# Designing a minibinder for a PemK/MazF family toxin

Our target is a type II toxin-antitoxin system PemK/MazF family toxin from Bacteroidota.

Target sequence: MVINQYDVALVSSEPTAGGDVRPPRPCVIISPNEMNRQVDTLVVAPMTVTSKSYPSRVPVRSNGHTGWVVLDQIRTVDRQQVSQVLGRLSQDETDEIKQVIKELFVD

Starting binder: SEEEKIKKKALKLLRKLKKKGASNSDIIEMADIIVEFIIKNYSNNFLFIVEFFSEVEDLIEEVKEEQ

Every structure and binding effect here is predicted by computer, and none is measured in a laboratory.

## Binder position 46 and its surroundings

We begin with two binder mutations, I to Y at position 39 and F to I at position 46. I39, in helix 2, touches target L10, while F46, in helix 3, rests against target V8, M47, S62, L86 and L89.

This variant ranks about the same, so the starting design remains our template, the best design so far. Y39 hydrogen-bonds to the backbone of target L86, while I46 trades target S62, L86 and L89 for G87. Perhaps gain and loss cancel.

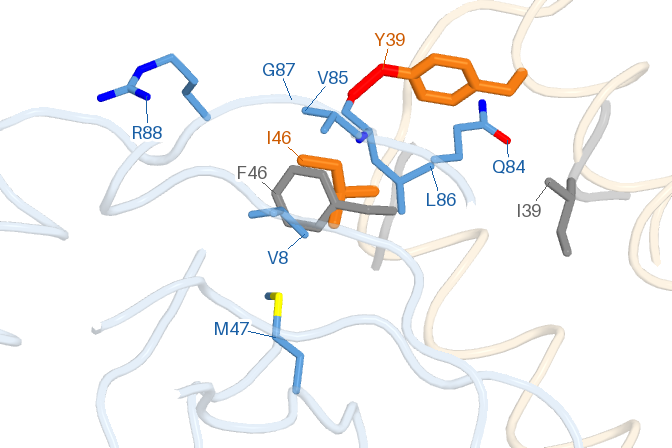
Binder F to I at position 46 and I to Y at position 39 near target V8, M47 and L86, with old side chains gray, new ones orange and target residues blue. The close-ups each come from a single predicted structure, whose polar contacts are dashed; the text counts only contacts that most of the models share.

Now take S to P at position 43 with F to Y at position 46. S43, in the loop before helix 3, only grazes target Q84 and L86, and F46 occupies the largely hydrophobic patch we just met.

The pair is predicted to bind better and becomes the template. Y46 keeps target V8, M47, L86 and L89. P43 makes no lasting contact, though proline may stiffen the loop. Binder I28 also reaches target V21, R22 and P23, but it does so in the previous variant too, so that alone hardly explains the gain.

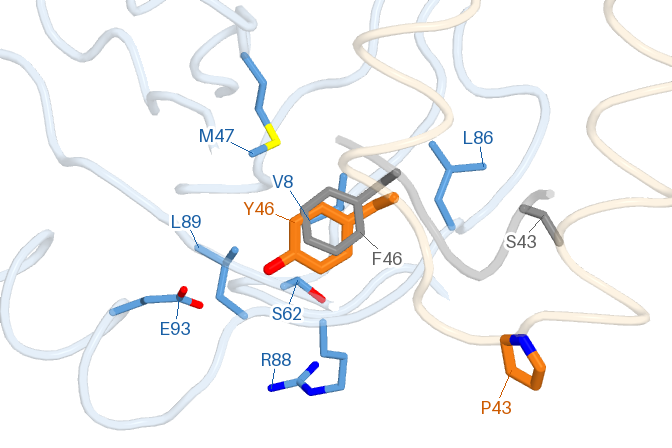
F to Y at position 46 and S to P at position 43, with target V8, M47, L86, L89 and E93.

## Binder position 47 and the strands beside it

Next comes N to Y at position 24, with L to F at position 47. Binder N24 brushes target V21, and L47 lies across target V60, R61, S62, H65 and T66.

This variant ranks lower, and we keep the template. Y24 meets target D20 and V21, while F47 adds target M47 and G67 but leaves T66. Binder N44 loses its hydrogen bond to the backbone of target R88. The ring may be too bulky here, although the mutations are not separated.

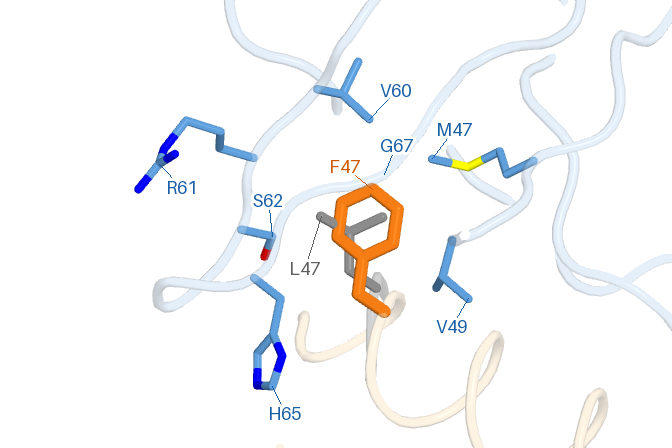
L to F at position 47, among target M47, V60, S62, H65 and G67.

The same L to F at position 47 now joins N to D at position 44 and E to R at position 57. In the template, L47 covers those strands, N44 bonds to the target's R88 backbone, and E57 touches target P23 and forms a salt bridge with R22.

Together they are computed to be strongly unfavorable and are dropped. No reliable bound arrangement emerges, so we have no new contacts to read. Putting arginine where glutamate pairs with a target arginine could cause repulsion, but any of the three may contribute.

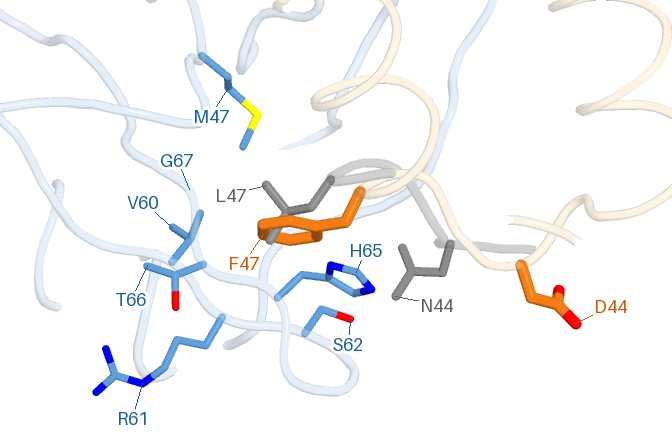
L to F at position 47 and N to D at position 44, with target V60, R61, S62 and H65.

Consider Y to H at position 46 and L to Y at position 47. The old residues sit side by side, Y46 against the target's V8 patch and L47 against the strands around V60.

This variant is predicted to bind far worse, with no trustworthy placement on the target, and the template stays. Histidine offers less hydrophobic surface and tyrosine is bulkier than leucine, so both anchors may be disturbed at once.

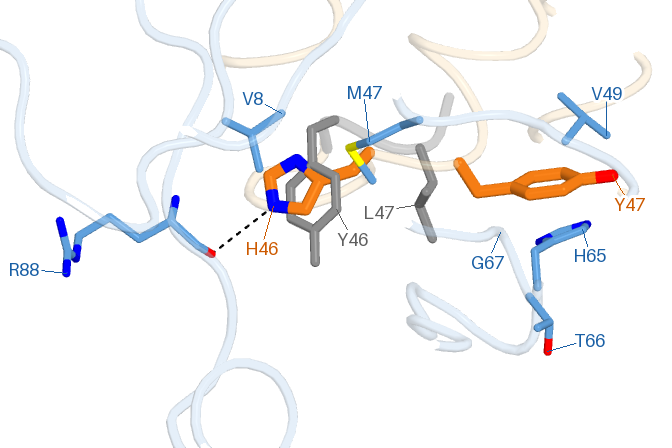
Y to H at position 46 and L to Y at position 47, near target V8, M47, H65 and T66.

## The middle of helix 3 and the target's V21 loop

Further along, we try V to R at position 50 and E to G at position 51. Binder V50 nestles against target P26, M47, T48 and V49. E51 touches target V49 and hydrogen-bonds to H65.

These mutations are expected to hurt, so neither is kept. R50 retains valine's neighbors and bonds to the backbone of target M47, but brings positive charge close to target R25. G51 gives up the H65 bond. Repulsion and glycine's tendency to loosen helices are both plausible causes.

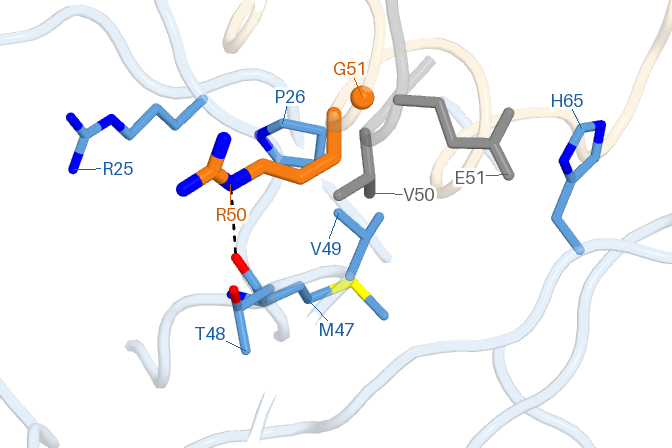
V to R at position 50 and E to G at position 51, with target R25, P26, M47, V49 and H65.

Our next variant carries I to E at position 28 and F to T at position 48. I28, in helix 2, leans on target V21, R22 and P23, while F48 touches target H65.

It ranks far lower, yields no dependable complex and is set aside. A charged side chain may suit the valine and proline of that target loop poorly, even with R22 nearby. Threonine could also weaken helix 3.

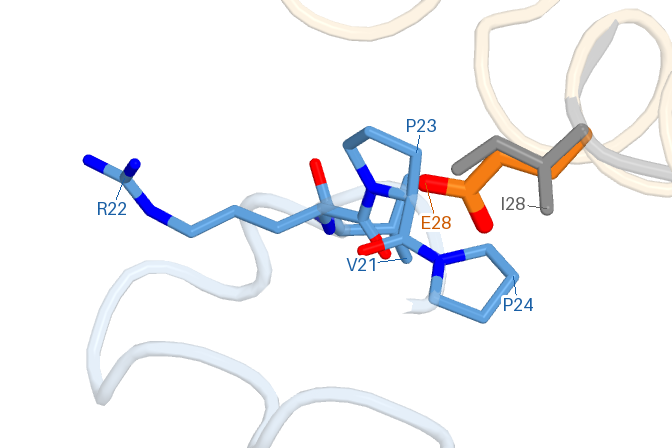
I to E at position 28, overlaid on the template's pose beside target V21, R22, P23 and P24.

## Helix 2 beside target L86

Here the mutations are L to K at position 13 and I to V at position 39. L13, in helix 1, has no regular contact with the target, and I39 now rests on target L86.

The combination is predicted to be helpful, and we adopt it. K13 stays clear of the target and V39 still touches L86, so the contacts don't explain the gain.

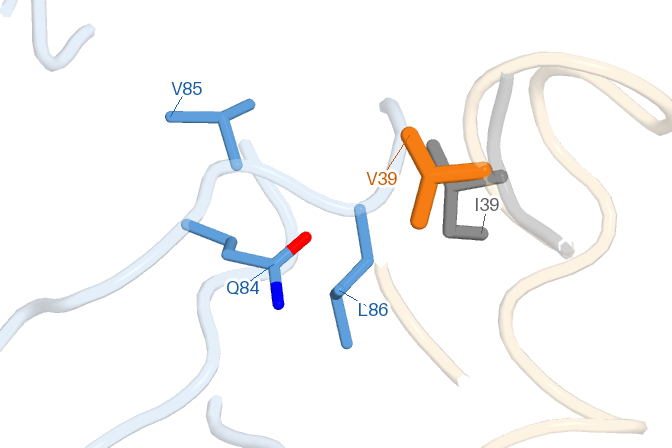
I to V at position 39, next to target Q84, V85 and L86.

We follow with V to L at position 39 and F to Y at position 48. V39 sits against target L86, and F48 against target H65.

The result ranks lower, leaving the template unchanged. Each new residue keeps its predecessor's partner. Both are a little larger, but the contacts offer no clear reason for the drop.

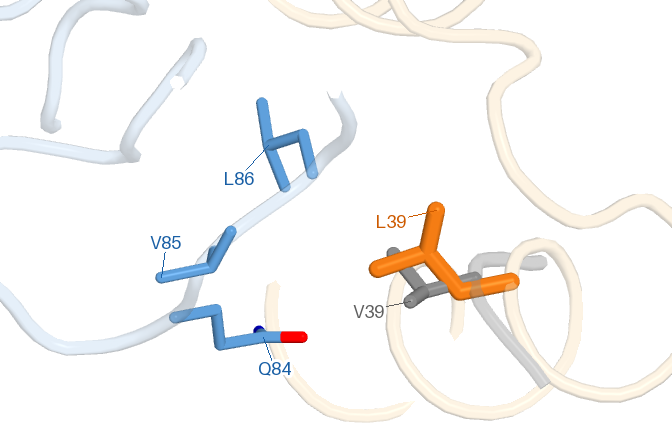
V to L at position 39, with target Q84, V85 and L86.

## The binding face of helix 3

Now we make D to L at position 32 and S to E at position 54. Binder D32 only skims target L10, P24 and Q84, and S54 hardly reaches target V49.

This variant is predicted to bind better and takes over as the template. L32 remains marginal, but E54 hydrogen-bonds to target T48, T50 and the backbone of V49. Glutamate's longer reach probably helps, though removing a charge near target L10 and P24 may matter too.

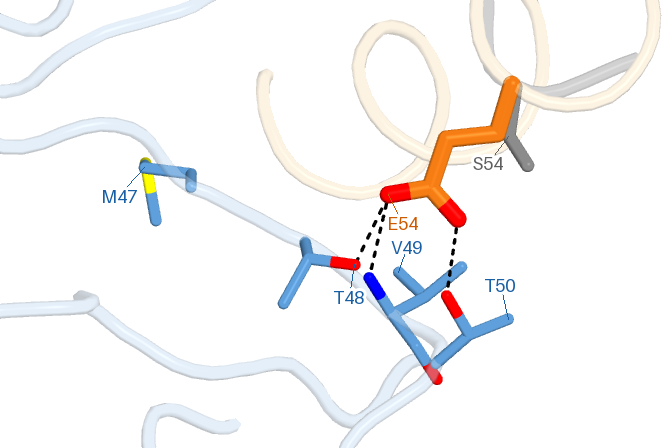
S to E at position 54, facing target T48, V49 and T50.

Then come F to L at position 48 and L to I at position 59. F48 touches target H65, whereas L59 has no settled partner on the target.

The pair is computed to be favorable and is carried forward. Neither new residue holds a target contact, so the ring at position 48 appears dispensable. Binder E4 gains a hydrogen bond to target H65 and F53 reaches target P26, although E61 loses a salt bridge to target R22. The benefit may be indirect.

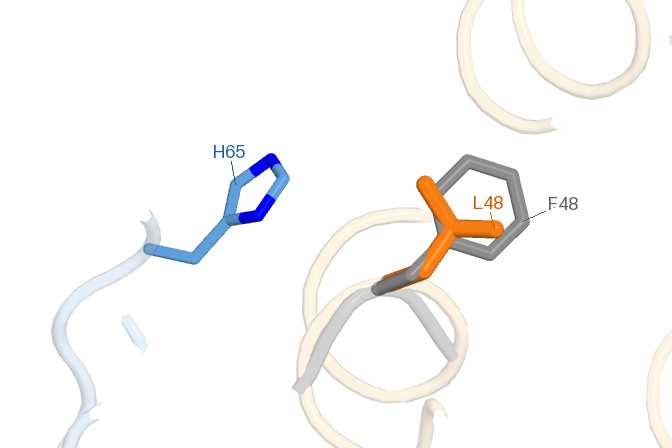
F to L at position 48, beside target H65.

Let's try E to L at position 54 and E to L at position 57. E54 makes the hydrogen bonds we just saw, and E57 currently lies against target P23.

This variant is predicted to bind much worse, and both glutamates stay. L54 touches target P26, T48 and V49, and L57 touches target P23 and R25, but leucine side chains cannot hydrogen-bond. Removing two negative charges near target R22 and R25 likely costs more than the packing returns.

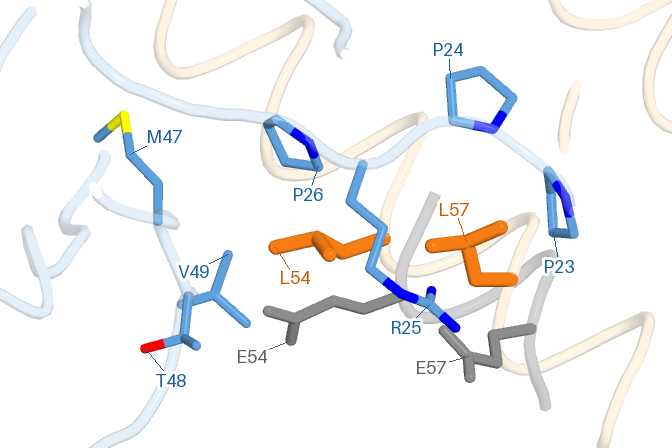
E to L at positions 54 and 57, with target P23, R25, P26, T48 and V49.

The next variant combines I to K at position 33, V to L at position 50 and F to I at position 53. I33 makes no consistent target contact. V50 meets target P26, M47, T48 and V49, and F53 spans target L10, P23, P24 and P26.

It ranks higher and becomes the template. K33 stays off the target, L50 keeps valine's partners, and I53 narrows to P23 and P26. Leucine may fill its site more snugly, but we cannot divide the credit. Notice that binder E54 loses its bonds to target T48 and T50, so those particular bonds seem not to be essential.

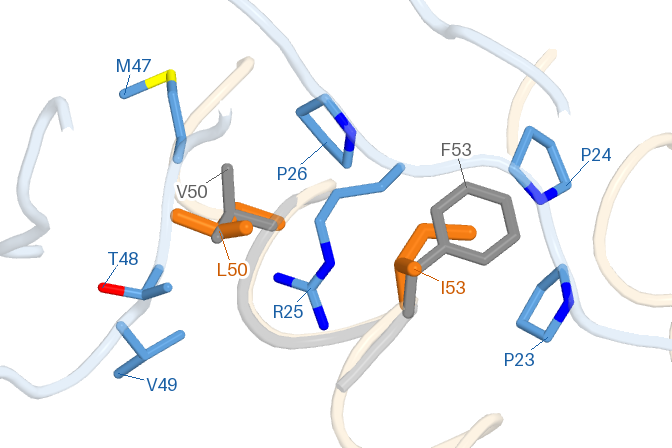
V to L at position 50 and F to I at position 53, near target P23, P26, M47 and V49.

## The binder's connecting loop and hydrophobic contacts

At the end of helix 2 and in the following loop, we make N to K at position 41 and N to D at position 45. N41 has no persistent target partner, and N45 only brushes target N63, H65 and L86.

These mutations are predicted to be harmful, and we discard them. K41 makes no lasting contact and D45 remains peripheral. Elsewhere, binder E4 loses its bond to target H65 and I28 slips off target R22 and P23, which suggests a shift in how the binder sits.

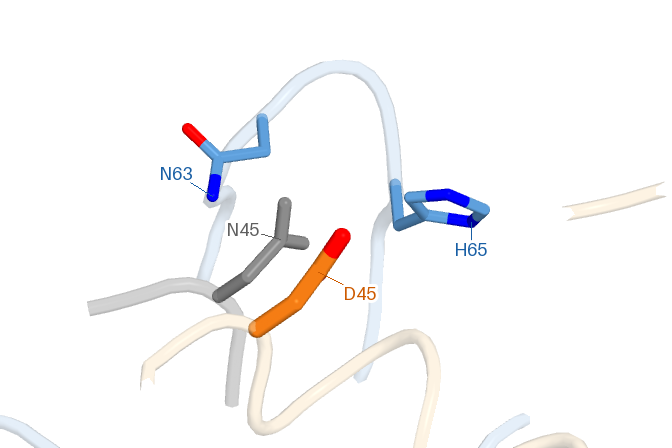
N to D at position 45, near target N63 and H65.

Now consider I to K at position 49 with I to L at position 53. Binder I49 touches target L86, and I53 touches target P23 and P26.

The variant ranks far lower and is not kept. K49 still meets L86, L53 swaps P23 for P24, and binder I28 again leaves target R22 and P23. A charge against a hydrophobic surface is a plausible cause, though the altered shape at position 53 could contribute.

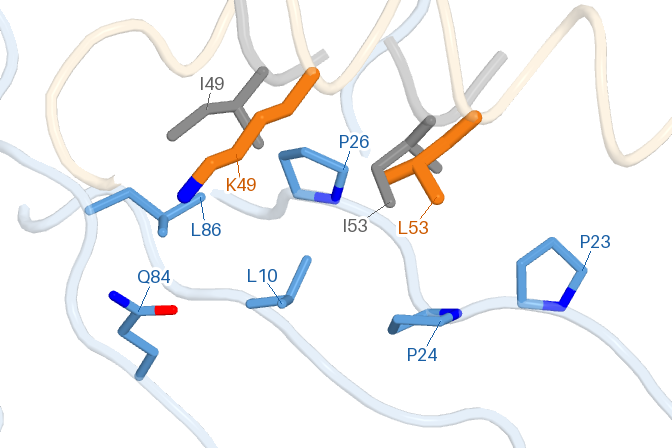
I to L at position 53 and I to K at position 49, with target P23, P24, P26 and L86.

We turn to N to W at position 44 and L to I at position 47. N44 bonds to the backbone of target R88, and L47 covers target V60, R61, S62, H65 and T66.

This pair is expected to hurt binding, so the template stands. W44 spreads over target L86, G87 and R88 and forms a backbone hydrogen bond with S62, but the R88 bond is gone. I47 keeps leucine's partners. The lost bond or isoleucine's different branching may outweigh the added surface.

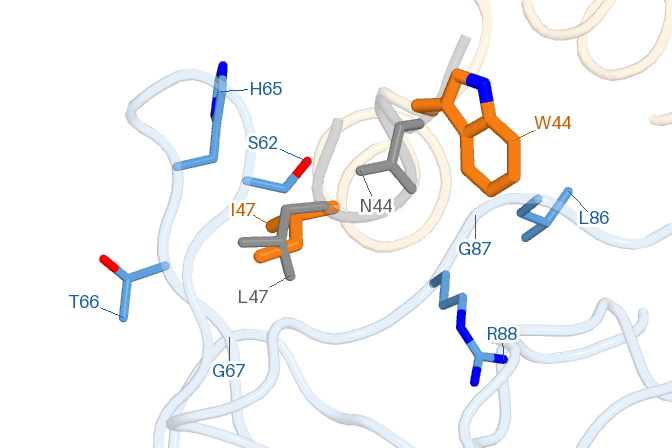
L to I at position 47 and N to W at position 44, with target S62, H65, L86 and R88.

Another variant pairs L to F at position 50 with I to M at position 60. L50 sits against target P26, M47, T48 and V49, while I60 just grazes target V21.

It is predicted to bind worse, and we retain the template. F50 keeps the same neighbors and M60 reaches target P23, but binder E51 leaves target V49 and I53 leaves target P26. The ring may be prying its neighbors away.

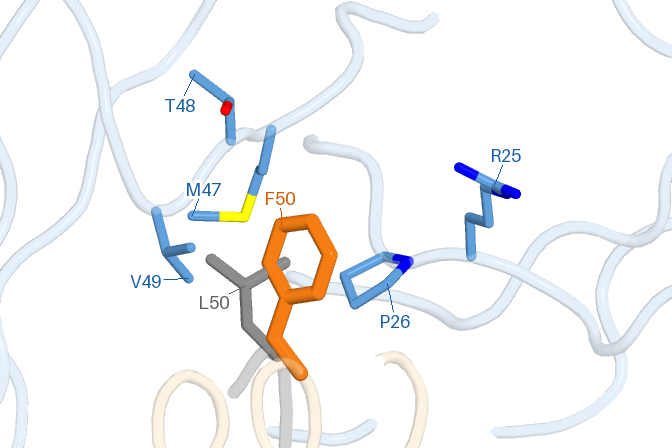
L to F at position 50, among target P26, M47, T48 and V49.

## The whole interface

The best design overall is the template that gained K33, L50 and I53. It also carries K13, L32, V39, P43, Y46, L48, E54 and I59. It ranks far higher than the start, and its interface is predicted with confidence.

Final binder: SEEEKIKKKALKKLRKLKKKGASNSDIIEMALKIVEFIVKNYPNNYLLILEFIEEVEDIIEEVKEEQ

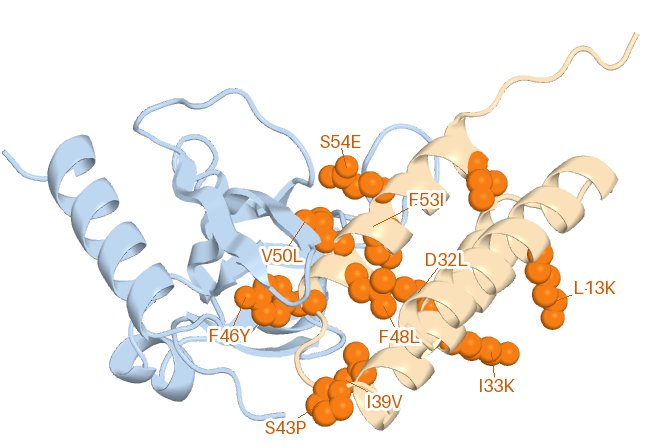
The final complex, with the target pale blue, the binder pale orange and side chains that differ from the start as orange spheres.

## What this target wants

Every variant changes several residues, so these preferences are inferences. The predictions favor a hydrophobic stripe along binder helix 3. Y46 covers target V8, M47, L86 and L89, and hydrogen-bonds to E93 in the final model. Leucine suits position 47, against the strands around target V60, where every variant with a replacement ranks lower. Medium-sized aliphatic residues suit the rest: I49 on target L86, L50 between target P26 and V49, and I53 on target P23 and P26. From helix 2, I28 holds the target's V21 loop and V39 meets target Q84 and L86.

Around that stripe, the predictions favor polar and acidic side chains. Binder N44 bonds to the target's R88 backbone, and binder E4 and E51 bond to target H65. Binder E54, E57 and E61 form salt bridges with the target's R22 and R25 patch.

They argue against aromatic rings at binder positions 47 and 50, charges at 28, 49 and 50, and removing or reversing the negative charge facing those arginines. Throughout, a side chain's shape and charge appear to matter more than how much of the target it touches.